# Designing a minibinder against tubulin-specific chaperone A

The target was a crustacean tubulin-specific chaperone A, a helical protein that assists β-tubulin folding.

Target sequence: MADPRLKQIRIKTGVVNRIAKEKQSYEKETETEKNRLLKFKENGGDSHVLKKQEEVIQESAMMITDCQKRLTAAYADLKAILENEKDLSETEEFQNASKALELALPHF

Starting binder, 94 residues: QEASFDEAFDELAFEADEGDDDDDDDDNNLDYEEAIEILLRIAALAGPGASNKKSRIILLRRMEAALKYFAKRFGLSYSERLKVMSKIEKIMKQ

The site lay on the target's helices, with a basic stretch (K7, R10, R18), an acidic group (E29, E59, D66), and exposed methionines, M62 and M63. Target R70 sat about one turn from D66. The binder met this surface with helices 1 and 3. All structures and binding effects here were computed, and none was measured. Every substitution was made in the binder, on the current lead, initially the starting design.

## Round 1: D10G+R62E

The D10G+R62E variant was predicted to bind far worse. Binder D10 had touched target V15 and paired with R18, while binder R62 had formed a salt bridge with target D66 and lain against R70. The variant had no reliable placement, so the two changes could not be disentangled.

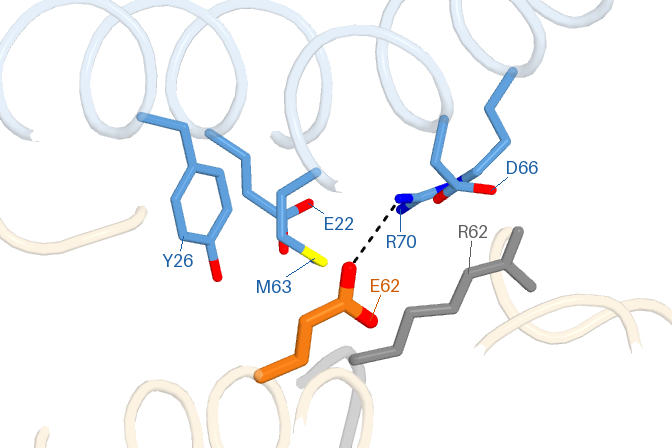
R62E near target D66 and R70, with the old side chain gray, the new one orange and target residues blue. The close-ups each come from a single predicted structure, whose polar contacts are dashed; the discussion ignores those that don't recur across predictions.

## Round 2: G49K+R62E

The G49K+R62E variant showed reduced binding in the model. Position 49, in helix 2, made no lasting contact either way. Binder E62 still reached target D66 and R70, but an acid now faced D66, and repulsion probably replaced attraction.

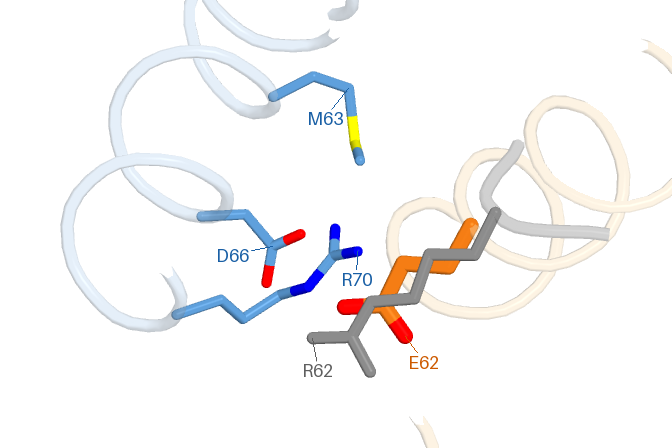
R62E with target M63, D66 and R70.

## Round 3: Q1S+R62E

Once Q1S+R62E was introduced, the predicted interaction weakened sharply, and the binding geometry became uncertain. Binder Q1 had held no stable contact, making the lost bridge to target D66 the likelier cause.

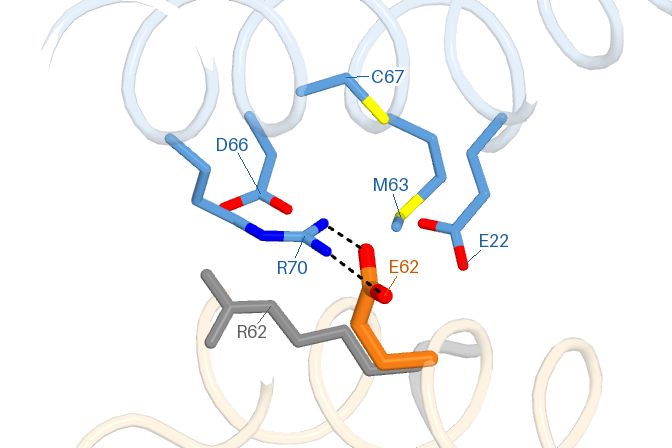
R62E beside target D66, C67 and R70.

## Round 4: F9E+R61L

F9E+R61L was expected to associate far less readily than the current lead. Binder F9 had rested on target R18, and binder R61 had bridged target E29 and E59 while covering M63. Leucine cannot form those ion pairs, though without a dependable complex the cause remained unclear.

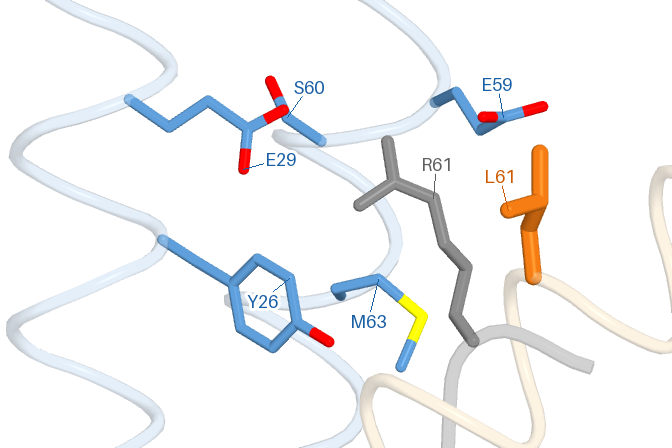
R61L laid onto the earlier pose, near target E29, E59 and M63.

## Round 5: D10G+A46E

The D10G+A46E variant was predicted to bind far better and became the current lead. Binder D10 gave up its bridge to target R18, and the glycine only grazed target I11, V15 and R18. Binder D6 also lost its bridge to R18, while binder Y69 came to lie against that arginine. Removing the aspartate may have let R18 favor aromatic contact. However, A46E, which stayed off the interface in helix 2, could also have contributed.

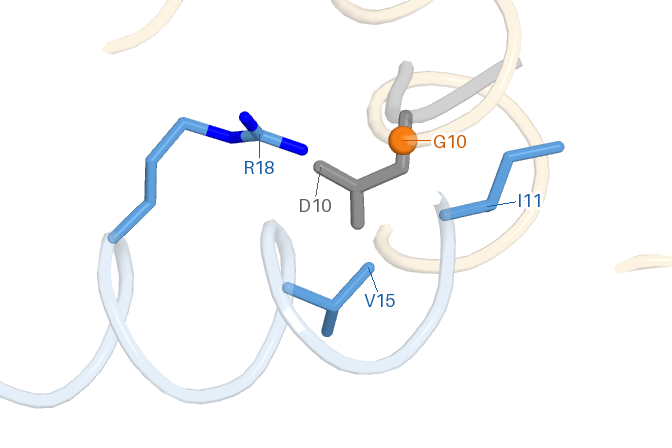
D10G facing target I11, V15 and R18.

## Round 6: D6I+I58T

The D6I+I58T variant showed greatly reduced predicted binding and could not be placed with confidence. Binder D6 had touched target V15 and I19 and paired with R70, and binder I58 had covered target M63 and D66. Losing either the charge or the hydrophobic bulk could have been responsible.

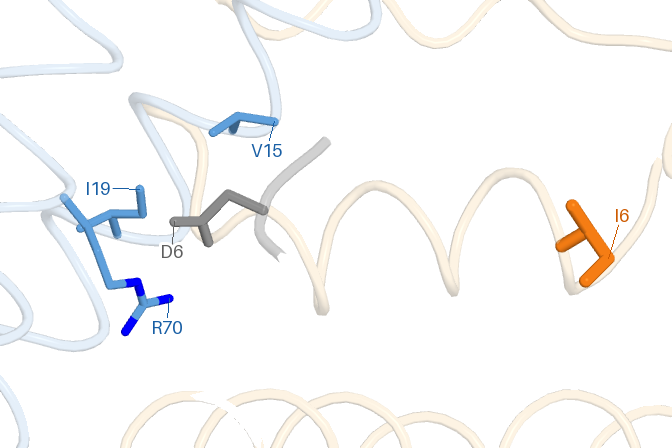
D6I superimposed on the earlier pose, with target V15, I19 and R70.

## Round 7: K54Q+R62K

With K54Q+R62K, the modelled interaction weakened. Binder Q54 kept the lysine's contact with target M62. Binder K62 stayed beside target R70 but no longer bridged D66, and binder D6 left target V15. Positive charge alone apparently could not replace arginine's longer reach and broad guanidinium group.

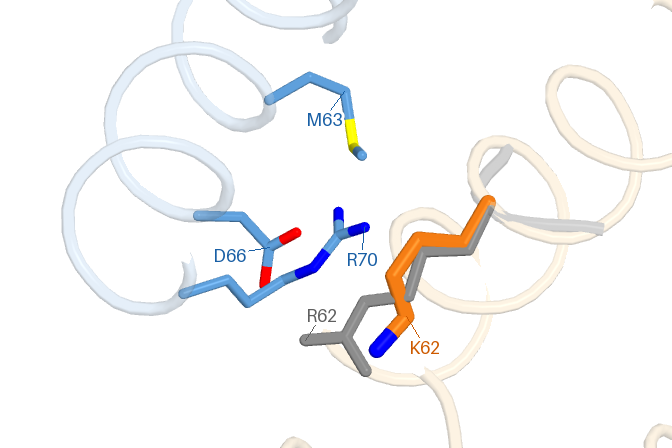
R62K near target M63, D66 and R70.

## Round 8: E7K+F14Y

E7K+F14Y was computed to associate more readily and was carried forward as the current lead. Binder E7 had brushed target K12, whereas the new lysine made no persistent contact. Binder Y14 lay against target K7, R10 and I11, just as phenylalanine had. A hydroxyl might suit those polar surroundings, but the contacts did not explain the gain.

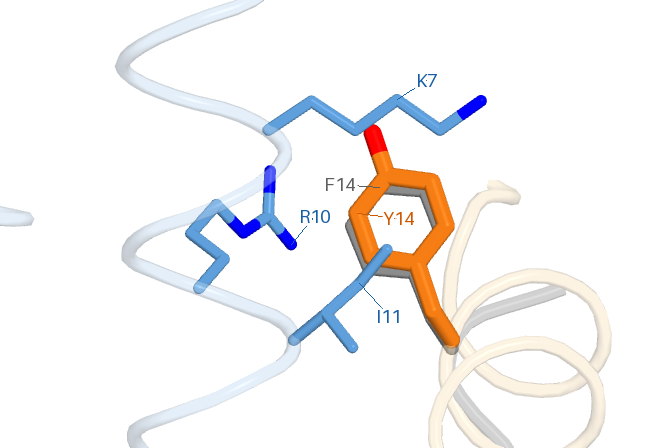
F14Y against target K7, R10 and I11.

## Round 9: S55A+R62E

The S55A+R62E variant was predicted to bind far worse. Position 55 remained out of contact, while binder E62 faced target D66 with like charge. The binder shifted: its D6 and D27 paired with target R18, but its F5 left target R70 and its I57 left target M62.

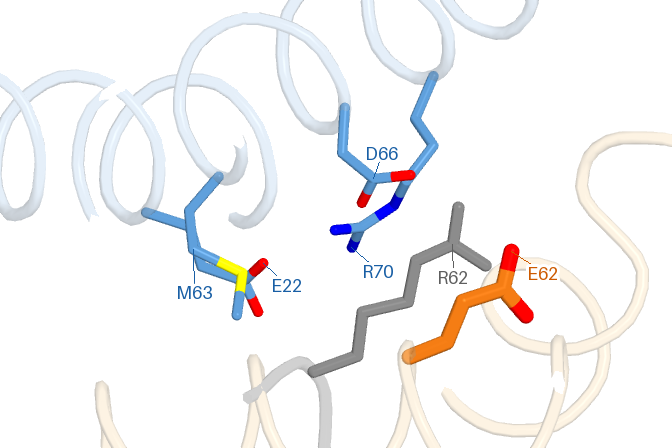
R62E among target E22, M63, D66 and R70.

## Round 10: A13L+R62E

The A13L+R62E variant showed much weaker computed binding. Leucine made fuller contact with target R18 than alanine had. Binder E62 even formed a salt bridge with target R70, but it remained close to D66, and binder F5 lost R70. The new ion pair seemed a poor exchange for the old.

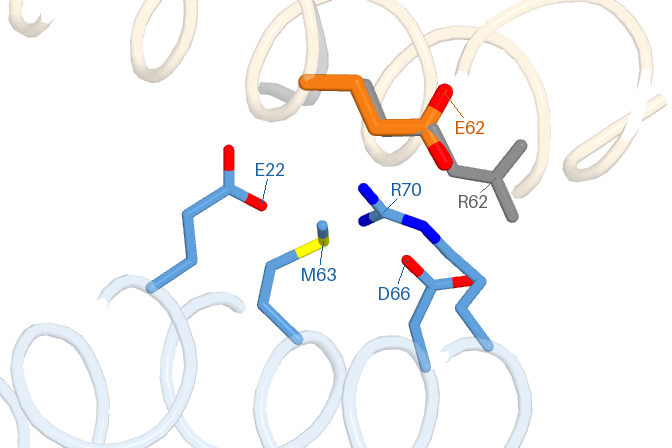
R62E alongside target D66 and R70.

## Round 11: K54Q+R62E

Once K54Q+R62E was introduced, the predicted interaction weakened greatly. Glutamine again preserved the contact with target M62, binder E62 paired with target R70 beside the repelling D66, and binder Y69 left target R18. The result was worse than with K54Q+R62K, suggesting that charge reversal cost more than lysine did.

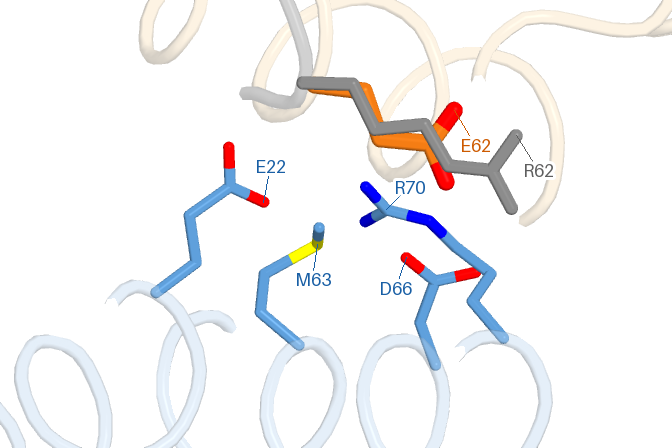
R62E and neighboring target M63, D66 and R70.

## Round 12: E2D+R62K

E2D+R62K was expected to associate less readily than the current lead. Neither acid at position 2 engaged the target. Lysine again failed to bridge target D66 while staying near the like-charged R70, and binder F5 lost its contact with R70.

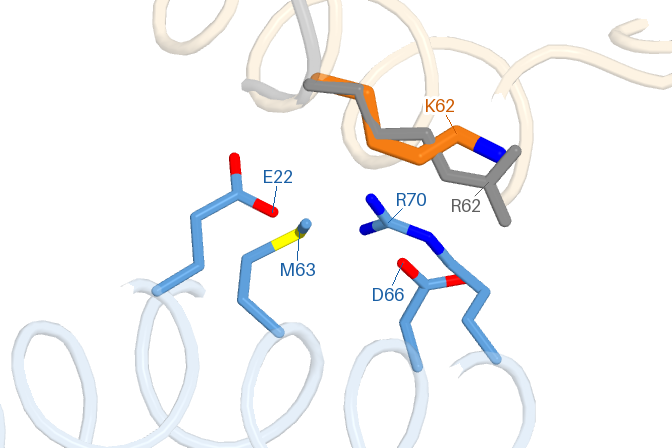
R62K among target E22, M63, D66 and R70.

## Round 13: F9V+R62E

The F9V+R62E variant bound far worse in the prediction. Valine still touched target R18, and binder D6 regained its bridge there. Binder E62 paired with target R70 but pressed against D66, and binder F5 left R70. Given the other R62E results, little could be concluded about valine.

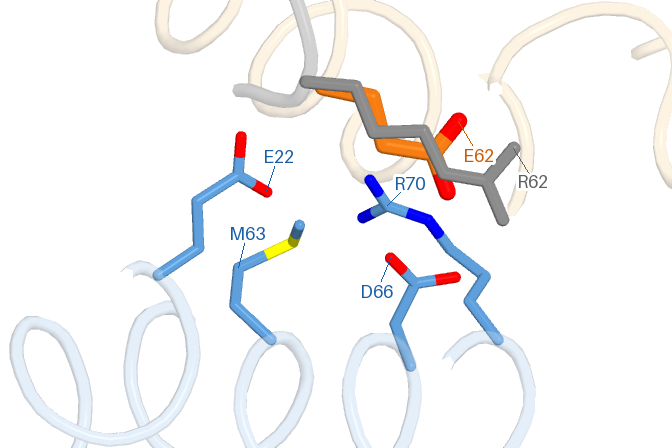
R62E next to target D66 and R70.

## Round 14: D6E+R61M

The D6E+R61M variant showed sharply reduced predicted binding. Binder E6 retained the aspartate's contacts, including the bridge to target R70. Binder M61 lay against target Y26, E59 and M63, but lacked arginine's bridges to E29 and E59 and its backbone hydrogen bond with Y26. Binder F5 and A65 also lost target R70 and E22, respectively. Nonpolar contact was probably insufficient between two acids.

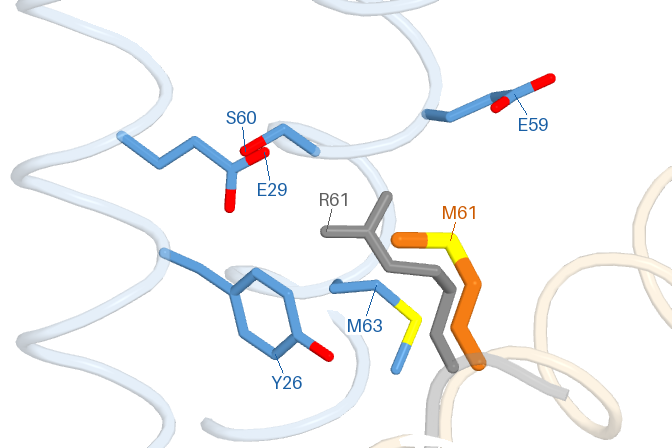
R61M with target Y26, E29, E59 and M63.

## Round 15: E2W+A65R

With E2W+A65R, the computed interaction weakened greatly. Position 2 stayed off the interface. Binder R65 kept alanine's contact with target E22 and added a hydrogen bond to target S25, without forming a salt bridge. Crowding was possible, but the contacts gave no clear explanation.

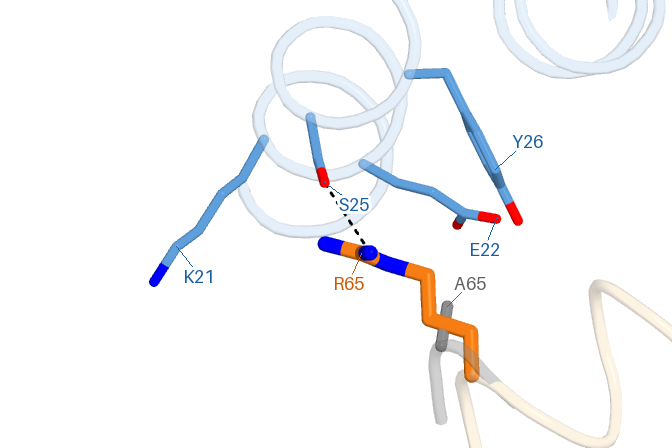
A65R near target K21, E22, S25 and Y26.

## Round 16: I57H+R62N

I57H+R62N was predicted to associate far less readily, and no trustworthy arrangement emerged. Binder I57 had rested against target E59 and M62. Histidine is more polar, and asparagine cannot form a salt bridge with target D66, so both changes may have hurt.

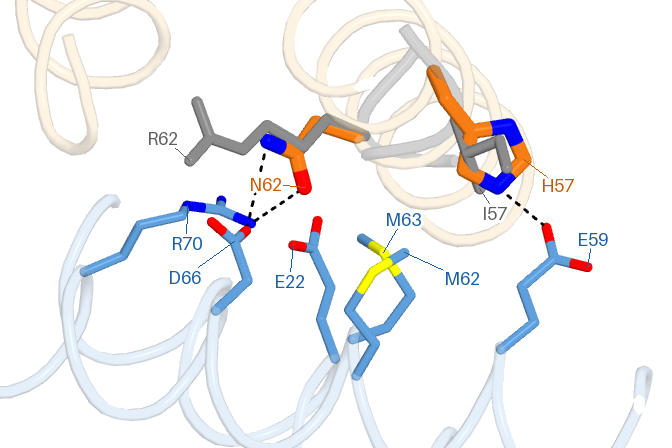
R62N and I57H with target E59, M62, D66 and R70.

## Round 17: D6V+R61I

The D6V+R61I variant was expected to bind far worse, and its position on the target was unresolved. Both new side chains were hydrophobic, unable to sustain the bridges from binder D6 to target R70 and from binder R61 to target E29 and E59.

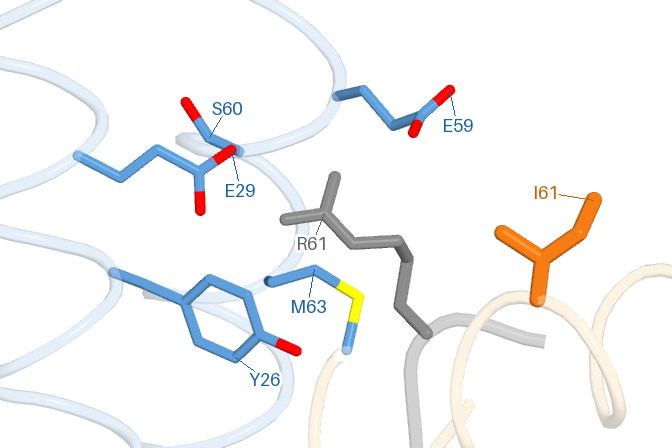
R61I overlaid on the earlier pose, near target E29, E59 and M63.

## Round 18: Y14W+R61Y

The Y14W+R61Y variant showed reduced modelled binding. Tryptophan kept the contacts with target K7, R10 and I11. Binder Y61 touched target Y26 and M63 and hydrogen-bonded to E59, but both salt bridges were gone. That hydrogen bond might explain why the loss was milder than with other replacements of R61, although the partner substitutions differed.

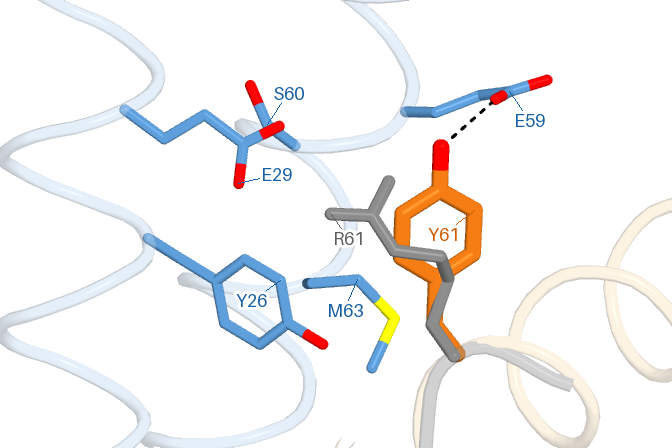
R61Y with target Y26, E29, E59 and M63.

## The resulting design

The best design came from round 8 and carried E7K+D10G+F14Y+A46E. It was predicted to bind far better than the start, with a confidently modelled interface.

Final sequence: QEASFDKAFGELAYEADEGDDDDDDDDNNLDYEEAIEILLRIAALEGPGASNKKSRIILLRRMEAALKYFAKRFGLSYSERLKVMSKIEKIMKQ

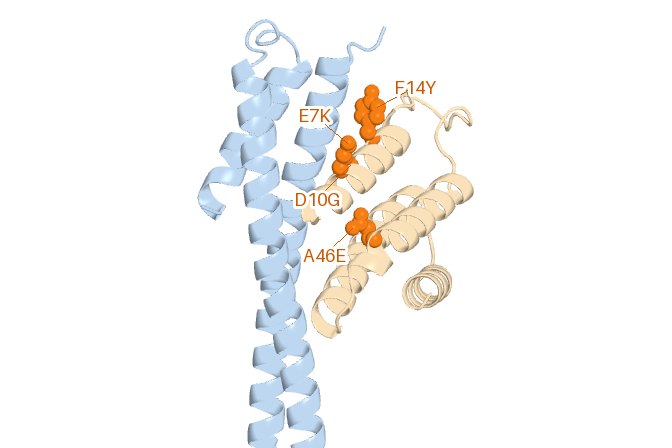
The whole complex, with the target pale blue, the binder pale orange and side chains that differ from the start as orange spheres.

## What this target wants

The predictions favored two arginines on binder helix 3: R61 bridging target E29 and E59, and R62 bridging target D66 despite the nearby R70. Every variant replacing either fared worse, including those with lysine at 62. Around them, binder I57 and I58 supplied hydrophobic contact with the target methionines, K54 touched target M62, and the small A65 met target E22.

On the basic side, the favored design used binder aromatics: F5 against target R70, F9 and Y69 against target R18, and Y14 against target K7, R10 and I11. It also kept an acid at position 6 for target R70, and glycine at position 10. Because substitutions came in pairs, these individual preferences remain inferences.

The predictions argued most consistently against an acid at binder position 62 and uncharged residues at 61. More tentatively, they disfavored hydrophobic residues at 6, polar ones at 57 and 58, and bulk at 65.